Edits to a minibinder against a DUF2255 family protein

The target was a DUF2255 family protein from Bacteroidota, and the sequence used may represent a single domain. Its binding site spanned helices, strands and loops and was rich in aromatic side chains. The binder was a 75-residue helical minibinder. All structures and binding effects reported here were predicted, and none were measured.

Target sequence: MNPMKQQQFPADFIEYLRSYTLVGVKGGTARETFLNIWMVEVAGRVFARSWAKSNKSWFTAFLEEGAGQLQYGQRVLNVRGVQTHDAELNLLIDDAYKAKYTQEHNLPYVAGITQPEYHYYTMEFIFDGLPA

Starting binder sequence: QSLSPYTKAGAIRLLEEVERLAKEWERRKGRSPSEDVQDIIQQSKQILAGDKPPSPALLRIVVEGLRSAREELRQ

The two are predicted to dock like this:
Amino acid sequence: MNPMKQQQFPADFIEYLRSYTLVGVKGGTARETFLNIWMVEVAGRVFARSWAKSNKSWFTAFLEEGAGQLQYGQRVLNVRGVQTHDAELNLLIDDAYKAKYTQEHNLPYVAGITQPEYHYYTMEFIFDGLPA
Amino acid sequence: QSLSPYTKAGAIRLLEEVERLAKEWERRKGRSPSEDVQDIIQQSKQILAGDKPPSPALLRIVVEGLRSAREELRQ
Repeated sequence: MNPMKQQQFPADFIEYLRSYTLVGVKGGTARETFLNIWMVEVAGRVFARSWAKSNKSWFTAFLEEGAGQLQYGQRVLNVRGVQTHDAELNLLIDDAYKAKYTQEHNLPYVAGITQPEYHYYTMEFIFDGLPA
Repeated sequence: QSLSPYTKAGAIRLLEEVERLAKEWERRKGRSPSEDVQDIIQQSKQILAGDKPPSPALLRIVVEGLRSAREELRQ
């Protein structure tokens, strides 16, 4: 019996998402430092959107490399990145941003990142194990 | 009269000031700035780093957020 691929993020990562606004992201295996970004959960699936629409963003690094890492506190996870194309899912992701980032100073940024133009720049992260 | 911060170049200058103040805050306080300040800095950096200039509305959001962060960091 092949082990089922591990699709569940560790429970402490999901709890971290519920407690903190920022998660470190790094696309590929490059030696770049982690970039702290907003990140949301929809029914156990993990997503983030990129403000930067350049070929030198964390988003484009995941498109090119397929894999990368997330950092939360002192812990690191290996992940794959898959661009989200599902329009209905993107509306649920909009709702997840609005539900998570409710502090007054964040509301204008939430209004921005939930505009339809950012649906194209949405990445799903799929857990791919702990680093060695 | 100083240059308007409501241009991309002005917003970048303000971001650089806020980043310097955040580092000084950390030295004075021995801890990171509030999560609110960190969010503002990170969102603003990402918005200003994009290939295209931000819309005037988004640029205003960035500038006003950075000004709010700056006031907090001066305390």

The site included target residues Trp38, Trp51 and Tyr109, together with the more polar Thr21, Asn36, His105 and Asn106. The binder faced it mainly with helix 2, assisted by helix 3 and the loop between them. Each trial edited the best binder so far, termed the parent sequence, and was compared with it.

Trial 1 made p.Gln43Asn in helix 2, where the glutamine lay against target Trp38 and Tyr109 and hydrogen-bonded to target Trp51. The predicted outcome was a large stabilization of the complex. Asparagine kept these interactions and also nestled against Trp51, while binder Asp39 gained contact with target Trp38. The shorter amide probably fitted more snugly among the rings. The edit was carried forward.

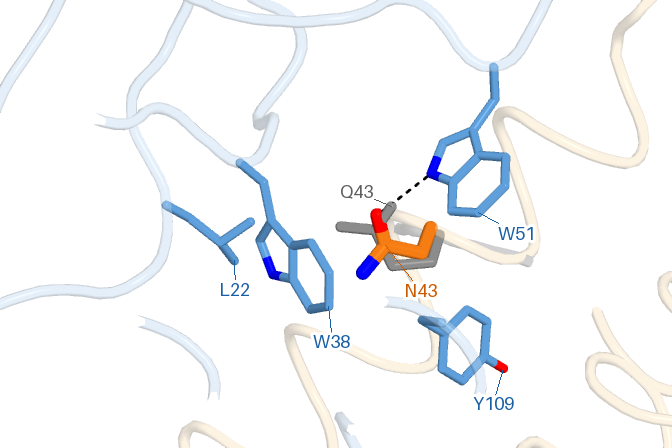
The p.Gln43Asn edit near target Leu22, Trp38, Trp51 and Tyr109, with the old side chain in gray, the new one in orange and target residues in blue. Only one of the repeated predictions is pictured each time, with dashes for its possible hydrogen bonds; the text follows the consensus of the predictions, so the two can differ.

In trial 2 the change was p.Ile61Val, at a helix 3 residue resting on target Pro108 and Tyr109. The binder's modelled hold on the target became tighter. Valine touched the same partners, so the contacts did not explain the gain, although a smaller branched side chain may have sat more comfortably there. This edit also entered the parent sequence.

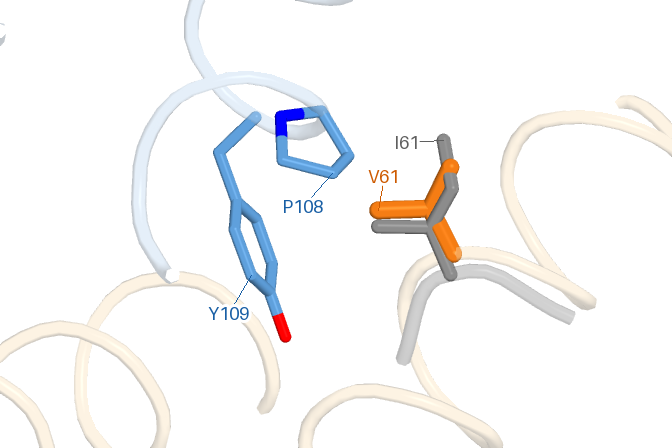
The p.Ile61Val edit beside target Pro108 and Tyr109.

Trial 3 combined p.Asp36Lys + p.Lys52Glu + p.Val61Thr. Binder Asp36 had hydrogen-bonded to target His105, loop residue Lys52 had no lasting partner, and Val61 met target Pro108 and Tyr109. Introducing the set gave essentially no shift in predicted binding. Glu52 formed a salt bridge with target Lys53, and Thr61 kept valine's contacts while adding a backbone hydrogen bond to Tyr109. Lys36 touched His105 without a hydrogen bond, binder Ile40 lost both His105 and Tyr109, and binder Ser44 lost its bond to Tyr109. Gains and losses may have cancelled, and the parent sequence stayed.

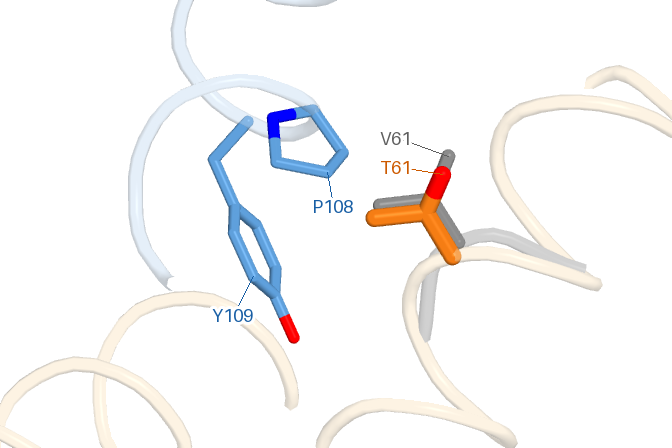
The p.Val61Thr edit beside target Pro108 and Tyr109.

Trial 4 tested p.Lys45Ile, at a helix 2 position with no persistent target contact. The substitution sharply reduced predicted affinity. Isoleucine found no partner either, while binder Gln46 gained target Ile37 and binder Ile40 lost target Tyr109. These shifts hardly accounted for the decline. A beta-branched, nonpolar replacement for lysine may have disturbed the helix itself.

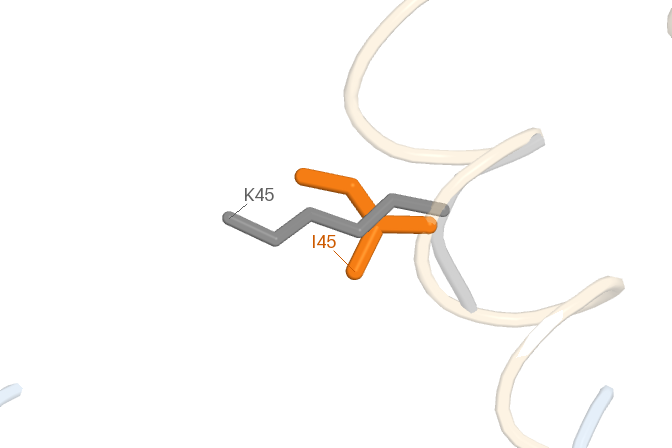
The p.Lys45Ile edit, with no target residue near enough to be drawn.

Trial 5 applied p.Lys52Glu alone to the loop lysine that lacked a regular partner. Given this edit, the variant was expected to roughly equal the parent sequence in binding, and it was not adopted. Glutamate only grazed target Lys53, without the salt bridge of trial 3. Opposite charges on mobile surface side chains probably offered little when the pairing did not persist.

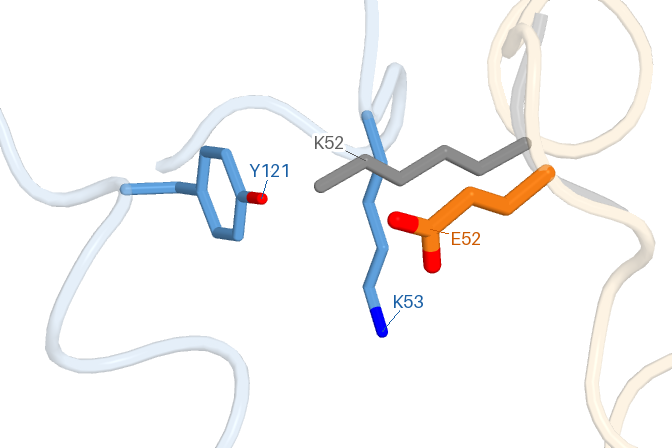
The p.Lys52Glu edit near target Lys53 and Tyr121.

Trial 6 made p.Gln42Leu in helix 2, where the glutamine lay against target Leu22 and Asn36. The computed outcome was a strong destabilization of the complex. Leucine retained Leu22 but lost Asn36, and a new hydrogen bond from binder Asp51 to the backbone of target Asn55 did not compensate. Glutamine's reach and polar tip probably suited this mixed surface better.

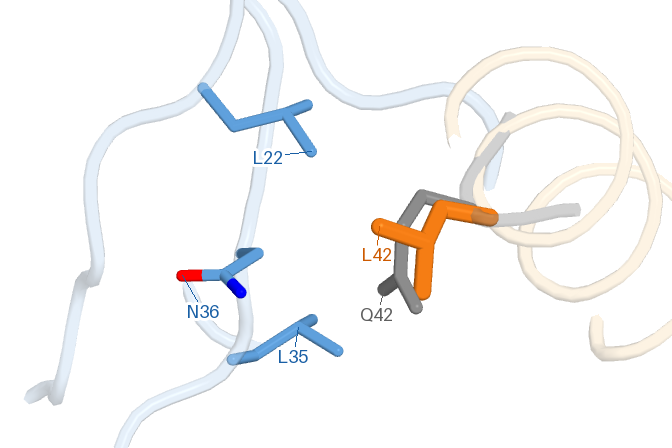
The p.Gln42Leu edit near target Leu22, Leu35 and Asn36.

The change in trial 7 was p.Ser44Met, replacing a helix 2 serine that hydrogen-bonded to target Tyr109. The predicted hold was much looser. The variant could not be placed reliably on the target, so its contacts were unknown. Methionine may have been too long for the space beside the tyrosine.

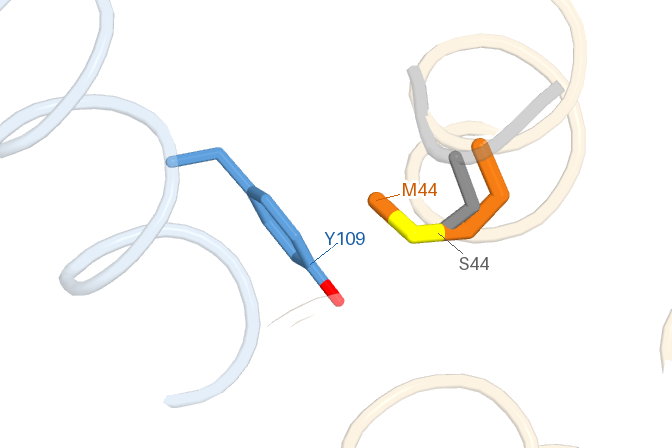
The p.Ser44Met edit beside target Tyr109.

Trial 8 combined p.Asp36Asn + p.Gln42Tyr + p.Asp51His. In the parent sequence, Asp36 bonded to target His105, Gln42 met target Leu22 and Asn36, and loop residue Asp51 touched target Ser54. Introducing these edits brought a steep decline in modelled binding. The binder's new Asn36 preserved the His105 bond, Tyr42 kept Leu22 but exchanged target Asn36 for Ile37 and Trp38, and His51 moved to target Asn55. Binder Asp39 gained a bond to Trp38, but Ile40 lost its contacts and Asn43 no longer lay against target Trp51. The bulky tyrosine may have shifted the helix, although no edit could be singled out.

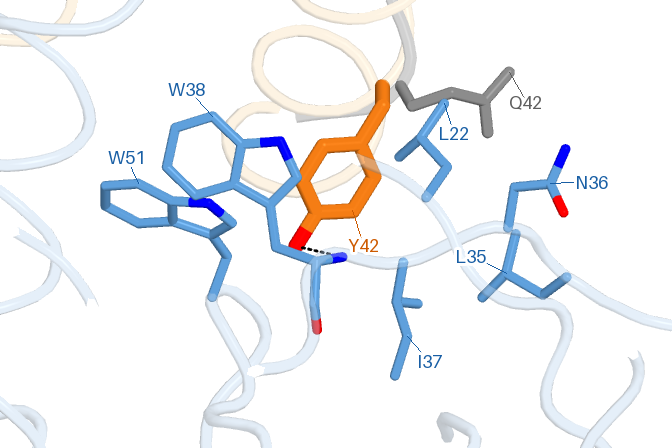
The p.Gln42Tyr edit among target Leu22, Asn36, Ile37 and Trp38.

Trial 9 tested p.Ile47Arg, at a helix 2 residue seated against target Trp51 and Tyr109. The substitution greatly reduced predicted affinity, and no dependable binding arrangement emerged. A long, charged side chain was probably a poor replacement for compact hydrocarbon between these rings.

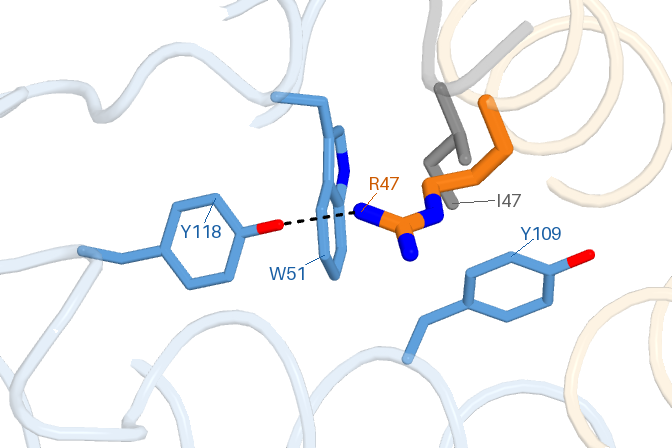
The p.Ile47Arg edit near target Trp51, Tyr109 and Tyr118.

Trial 10 made p.Ser44Ala, removing the hydroxyl from the serine bonded to target Tyr109. The variant was expected to fall far short of the parent sequence in binding. Alanine only brushed Tyr109, binder Ile40 lost that ring, and binder Asn43 no longer rested against target Trp51. Together with the methionine result, this suggested a preference for a small polar residue. The missing bond was probably not the whole explanation, since trial 3 had lost it without a net cost.

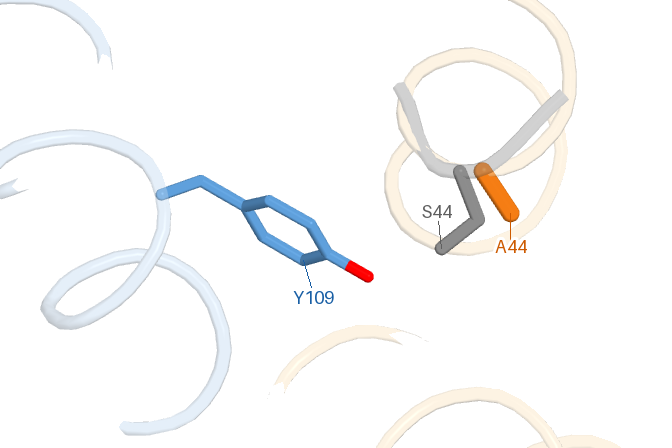
The p.Ser44Ala edit beside target Tyr109.

Trial 11 made p.Asn43Trp, where asparagine sat among target Trp38, Trp51 and Tyr109 and hydrogen-bonded to Trp51. The predicted outcome was a marked destabilization of the complex. Tryptophan touched the same rings but lost the bond, and binder Asp39 lost its close contact with target Thr21 and Trp38 and its bond to target Asn106. The large indole probably crowded the site and displaced the neighboring helical turn.

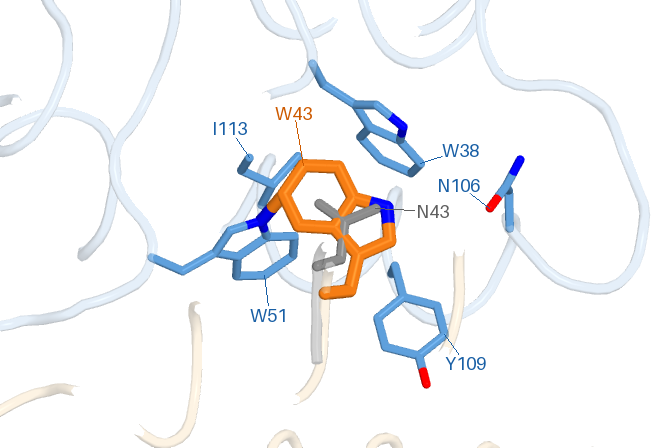
The p.Asn43Trp edit among target Trp38, Trp51, Asn106 and Tyr109.

In trial 12 the change was p.Lys52Ala + p.Val62Phe + p.Ser68Gln. Lys52 had no consistent partner, while in helix 3 Val62 skimmed target Tyr109 and Ser68 hydrogen-bonded to target His105. The modelled hold was far looser, and the binder's placement was uncertain. Larger side chains on helix 3 may have obstructed docking, but the edits were not separated.

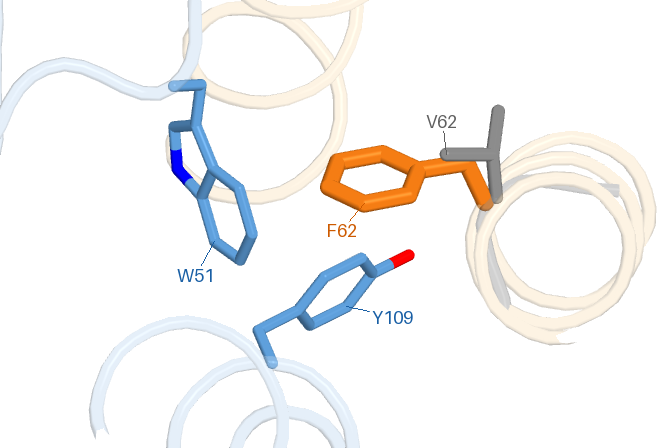
The p.Val62Phe edit near target Trp51 and Tyr109.

Trial 13 tested p.Gly50Gln, at a loop glycine in faint contact with target Ala52 and Ser54. Introducing it gave a decline in predicted binding. Yet glutamine hydrogen-bonded to the backbone of target Trp51 and lay against Ala52, and binder Asp39 gained a bond to target Trp38. The contacts thus did not explain the loss. The turn out of helix 2 may have depended on glycine's backbone freedom.

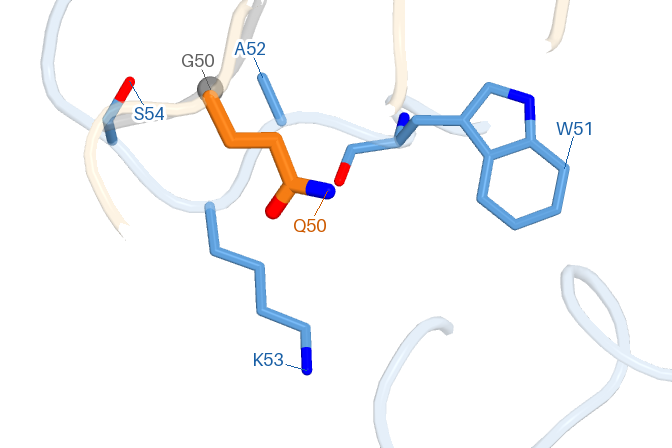
The p.Gly50Gln edit near target Trp51, Ala52, Lys53 and Ser54.

Trial 14 combined p.Gln46Phe + p.Ile47Glu + p.Val61Ile. Gln46 had touched target Leu35 and Trp51 and bonded to the backbone of target Asn36, Ile47 met target Trp51 and Tyr109, and Val61 met target Pro108 and Tyr109. The substitutions severely reduced computed affinity and left no trustworthy model of the complex. Placing a charge at position 47 was a plausible cause, as in trial 9, but phenylalanine also lacked Gln46's amide, and the third edit reversed the gain of trial 2.

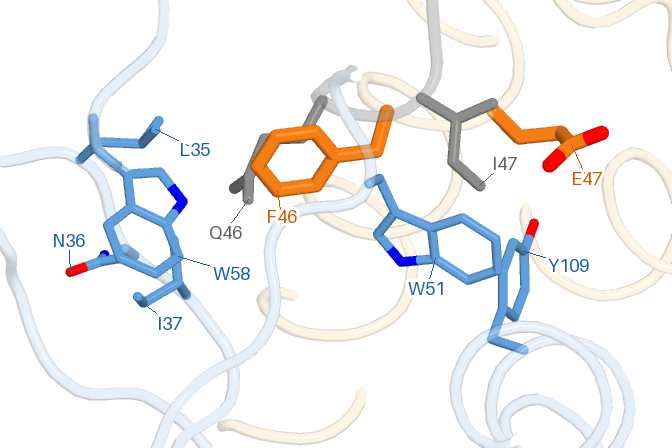
The p.Gln46Phe + p.Ile47Glu edits near target Leu35, Asn36, Trp51 and Tyr109.

Trial 15 made p.Gln46Asn + p.Ile47Val + p.Lys52Leu, shortening both helix 2 residues that rested on target Trp51 and replacing the unpartnered loop lysine. The variant was expected to bind far less well than the parent sequence. Asn46 kept target Leu35 and the backbone bond to target Asn36 but lost Trp51. Val47 kept Trp51 but lost target Tyr109, Leu52 scarcely reached target Lys53, and binder Asn43 no longer lay against Trp51. Together, the shorter side chains probably left the aromatic patch underfilled.

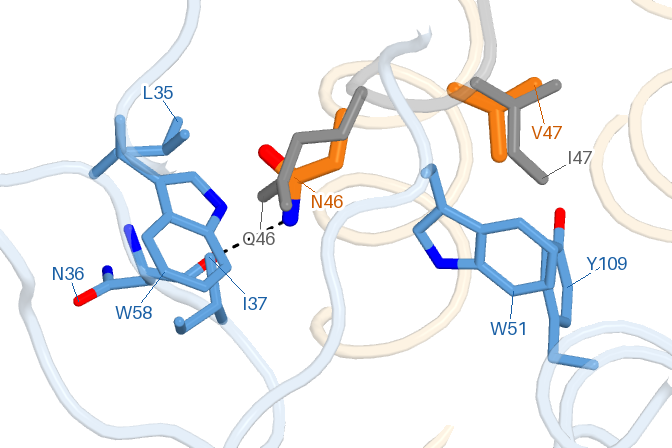
The p.Gln46Asn + p.Ile47Val edits near target Leu35, Asn36, Trp51 and Tyr109.

Trial 16 made p.Asp36Glu, lengthening the helix 2 acid that hydrogen-bonded to target His105. The modelled outcome was a large destabilization of the complex. Glutamate still touched His105 but no longer bonded to it. Lysine had also lacked that bond in trial 3, so an unfavorably placed negative charge may have mattered more than the lost bond.

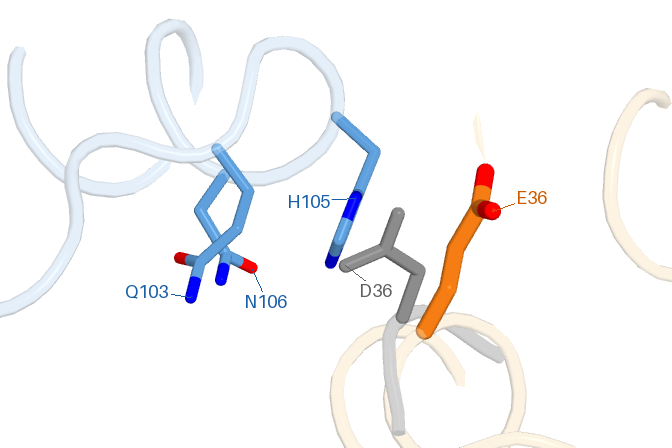
The p.Asp36Glu edit near target Gln103, His105 and Asn106.

In trial 17 the change was p.Glu35Asp + p.Asp36Lys + p.Asp39Asn, all near the start of helix 2. Glu35 had touched target Thr21, Asp36 bonded to target His105, and Asp39 bonded to target Thr21 and Asn106 while contacting target Trp38. The predicted hold became tighter. Asp35 added a hydrogen bond to Thr21, and Lys36 lay against His105 without one. Asn39 bonded to Thr21 and Trp38 and rested on target Leu22 and Asn106. As in trial 3, binder Ile40 lost its contacts and Ser44 its bond to target Tyr109. Reduced negative charge and rearranged hydrogen bonds may have helped, but no edit could be credited alone. All three were carried forward.

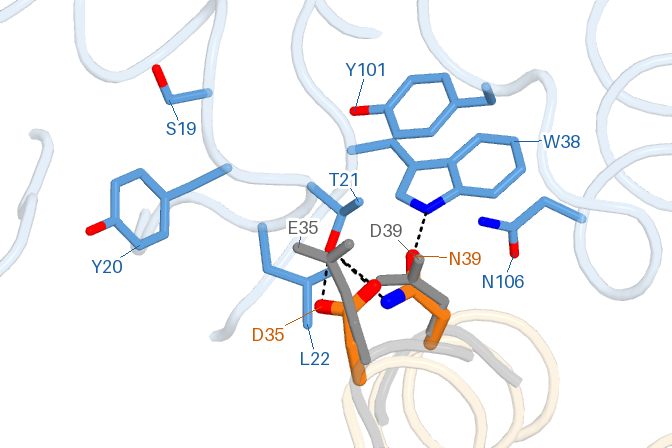
The p.Asp39Asn + p.Glu35Asp edits near target Thr21, Leu22, Trp38 and Asn106.

Trial 18 applied p.Gln46Asn + p.Ile47Gln + p.Val62Asn to the new parent sequence. Gln46 had met target Leu35 and Trp51, Ile47 met target Trp51 and Tyr109, and Val62 grazed Tyr109. Introducing the set lowered predicted binding. Asn46 kept both partners and bonded to the backbone of target Asn36, and Asn62 remained marginal. Gln47 lost Tyr109, while binder Ala49 and Asp51 lost their links to target Asn55. Poorer nonpolar packing at position 47 was again a possible contributor.

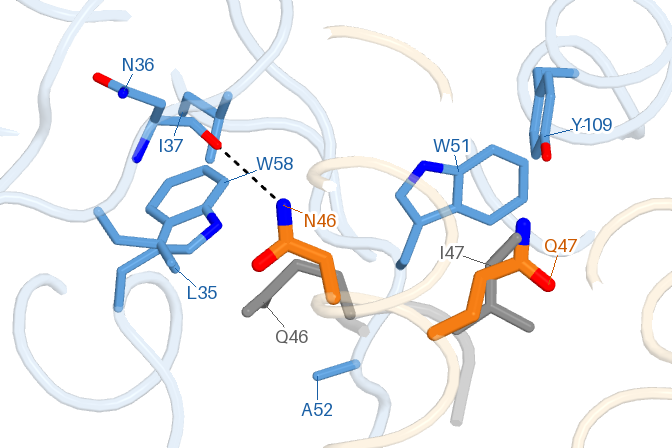
The p.Gln46Asn + p.Ile47Gln edits near target Leu35, Asn36, Trp51 and Tyr109.

Trial 19 tested p.Asn43Tyr, where asparagine touched target Trp38 and Tyr109 and hydrogen-bonded to target Trp51. The substitution strongly reduced predicted affinity. Tyrosine contacted all these rings but bonded to target Asn106 instead of Trp51. Binder Asn39 lost Asn106, while Val61 gained a backbone bond to Tyr109. As with tryptophan, the ring probably overfilled a space suited to a small amide.

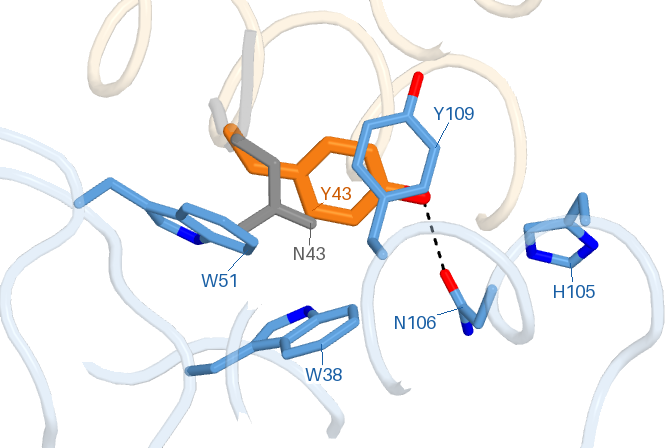
The p.Asn43Tyr edit among target Trp38, Trp51, Asn106 and Tyr109.

The best design overall came from trial 17 and carried p.Glu35Asp + p.Asp36Lys + p.Asp39Asn + p.Gln43Asn + p.Ile61Val. It was predicted to bind far better than the starting binder, and its interface was modelled with confidence.

Final binder sequence: QSLSPYTKAGAIRLLEEVERLAKEWERRKGRSPSDKVQNIIQNSKQILAGDKPPSPALLRVVVEGLRSAREELRQ

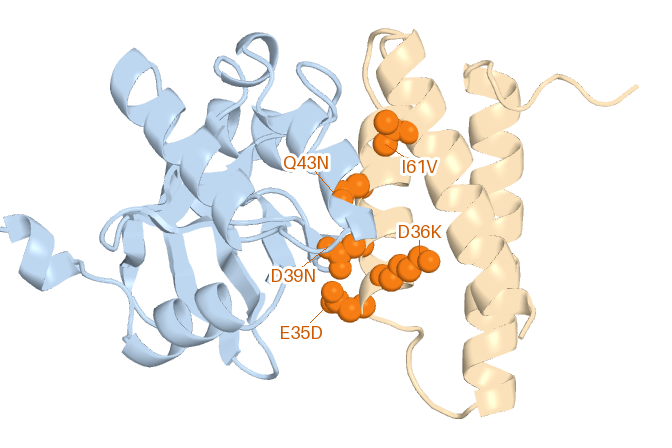
The whole final complex, with the target in pale blue, the binder in pale orange and side chains that differ from the start as orange spheres.

The predictions favored compact side chains against the target's aromatic patch. At binder position 43 they favored a short amide bonded to target Trp51, at 47 an isoleucine spanning Trp51 and Tyr109, and at 61 a valine against target Pro108 and Tyr109. Binder Leu58 also contacted Trp51 but was never varied. Around this core they favored Ser44 and glutamines at 42 and 46, although position 46 was edited only in combinations. Near target Thr21, Trp38 and His105, they favored binder Asp35, Lys36 and Asn39 as a set.

The predictions disfavored large aromatic residues at binder position 43, arginine at 47, leucine at 42, glutamate at 36, and methionine or alanine at 44. They also favored retaining Lys45 and Gly50, which had little or no contact with the target but may have supported the binder's shape.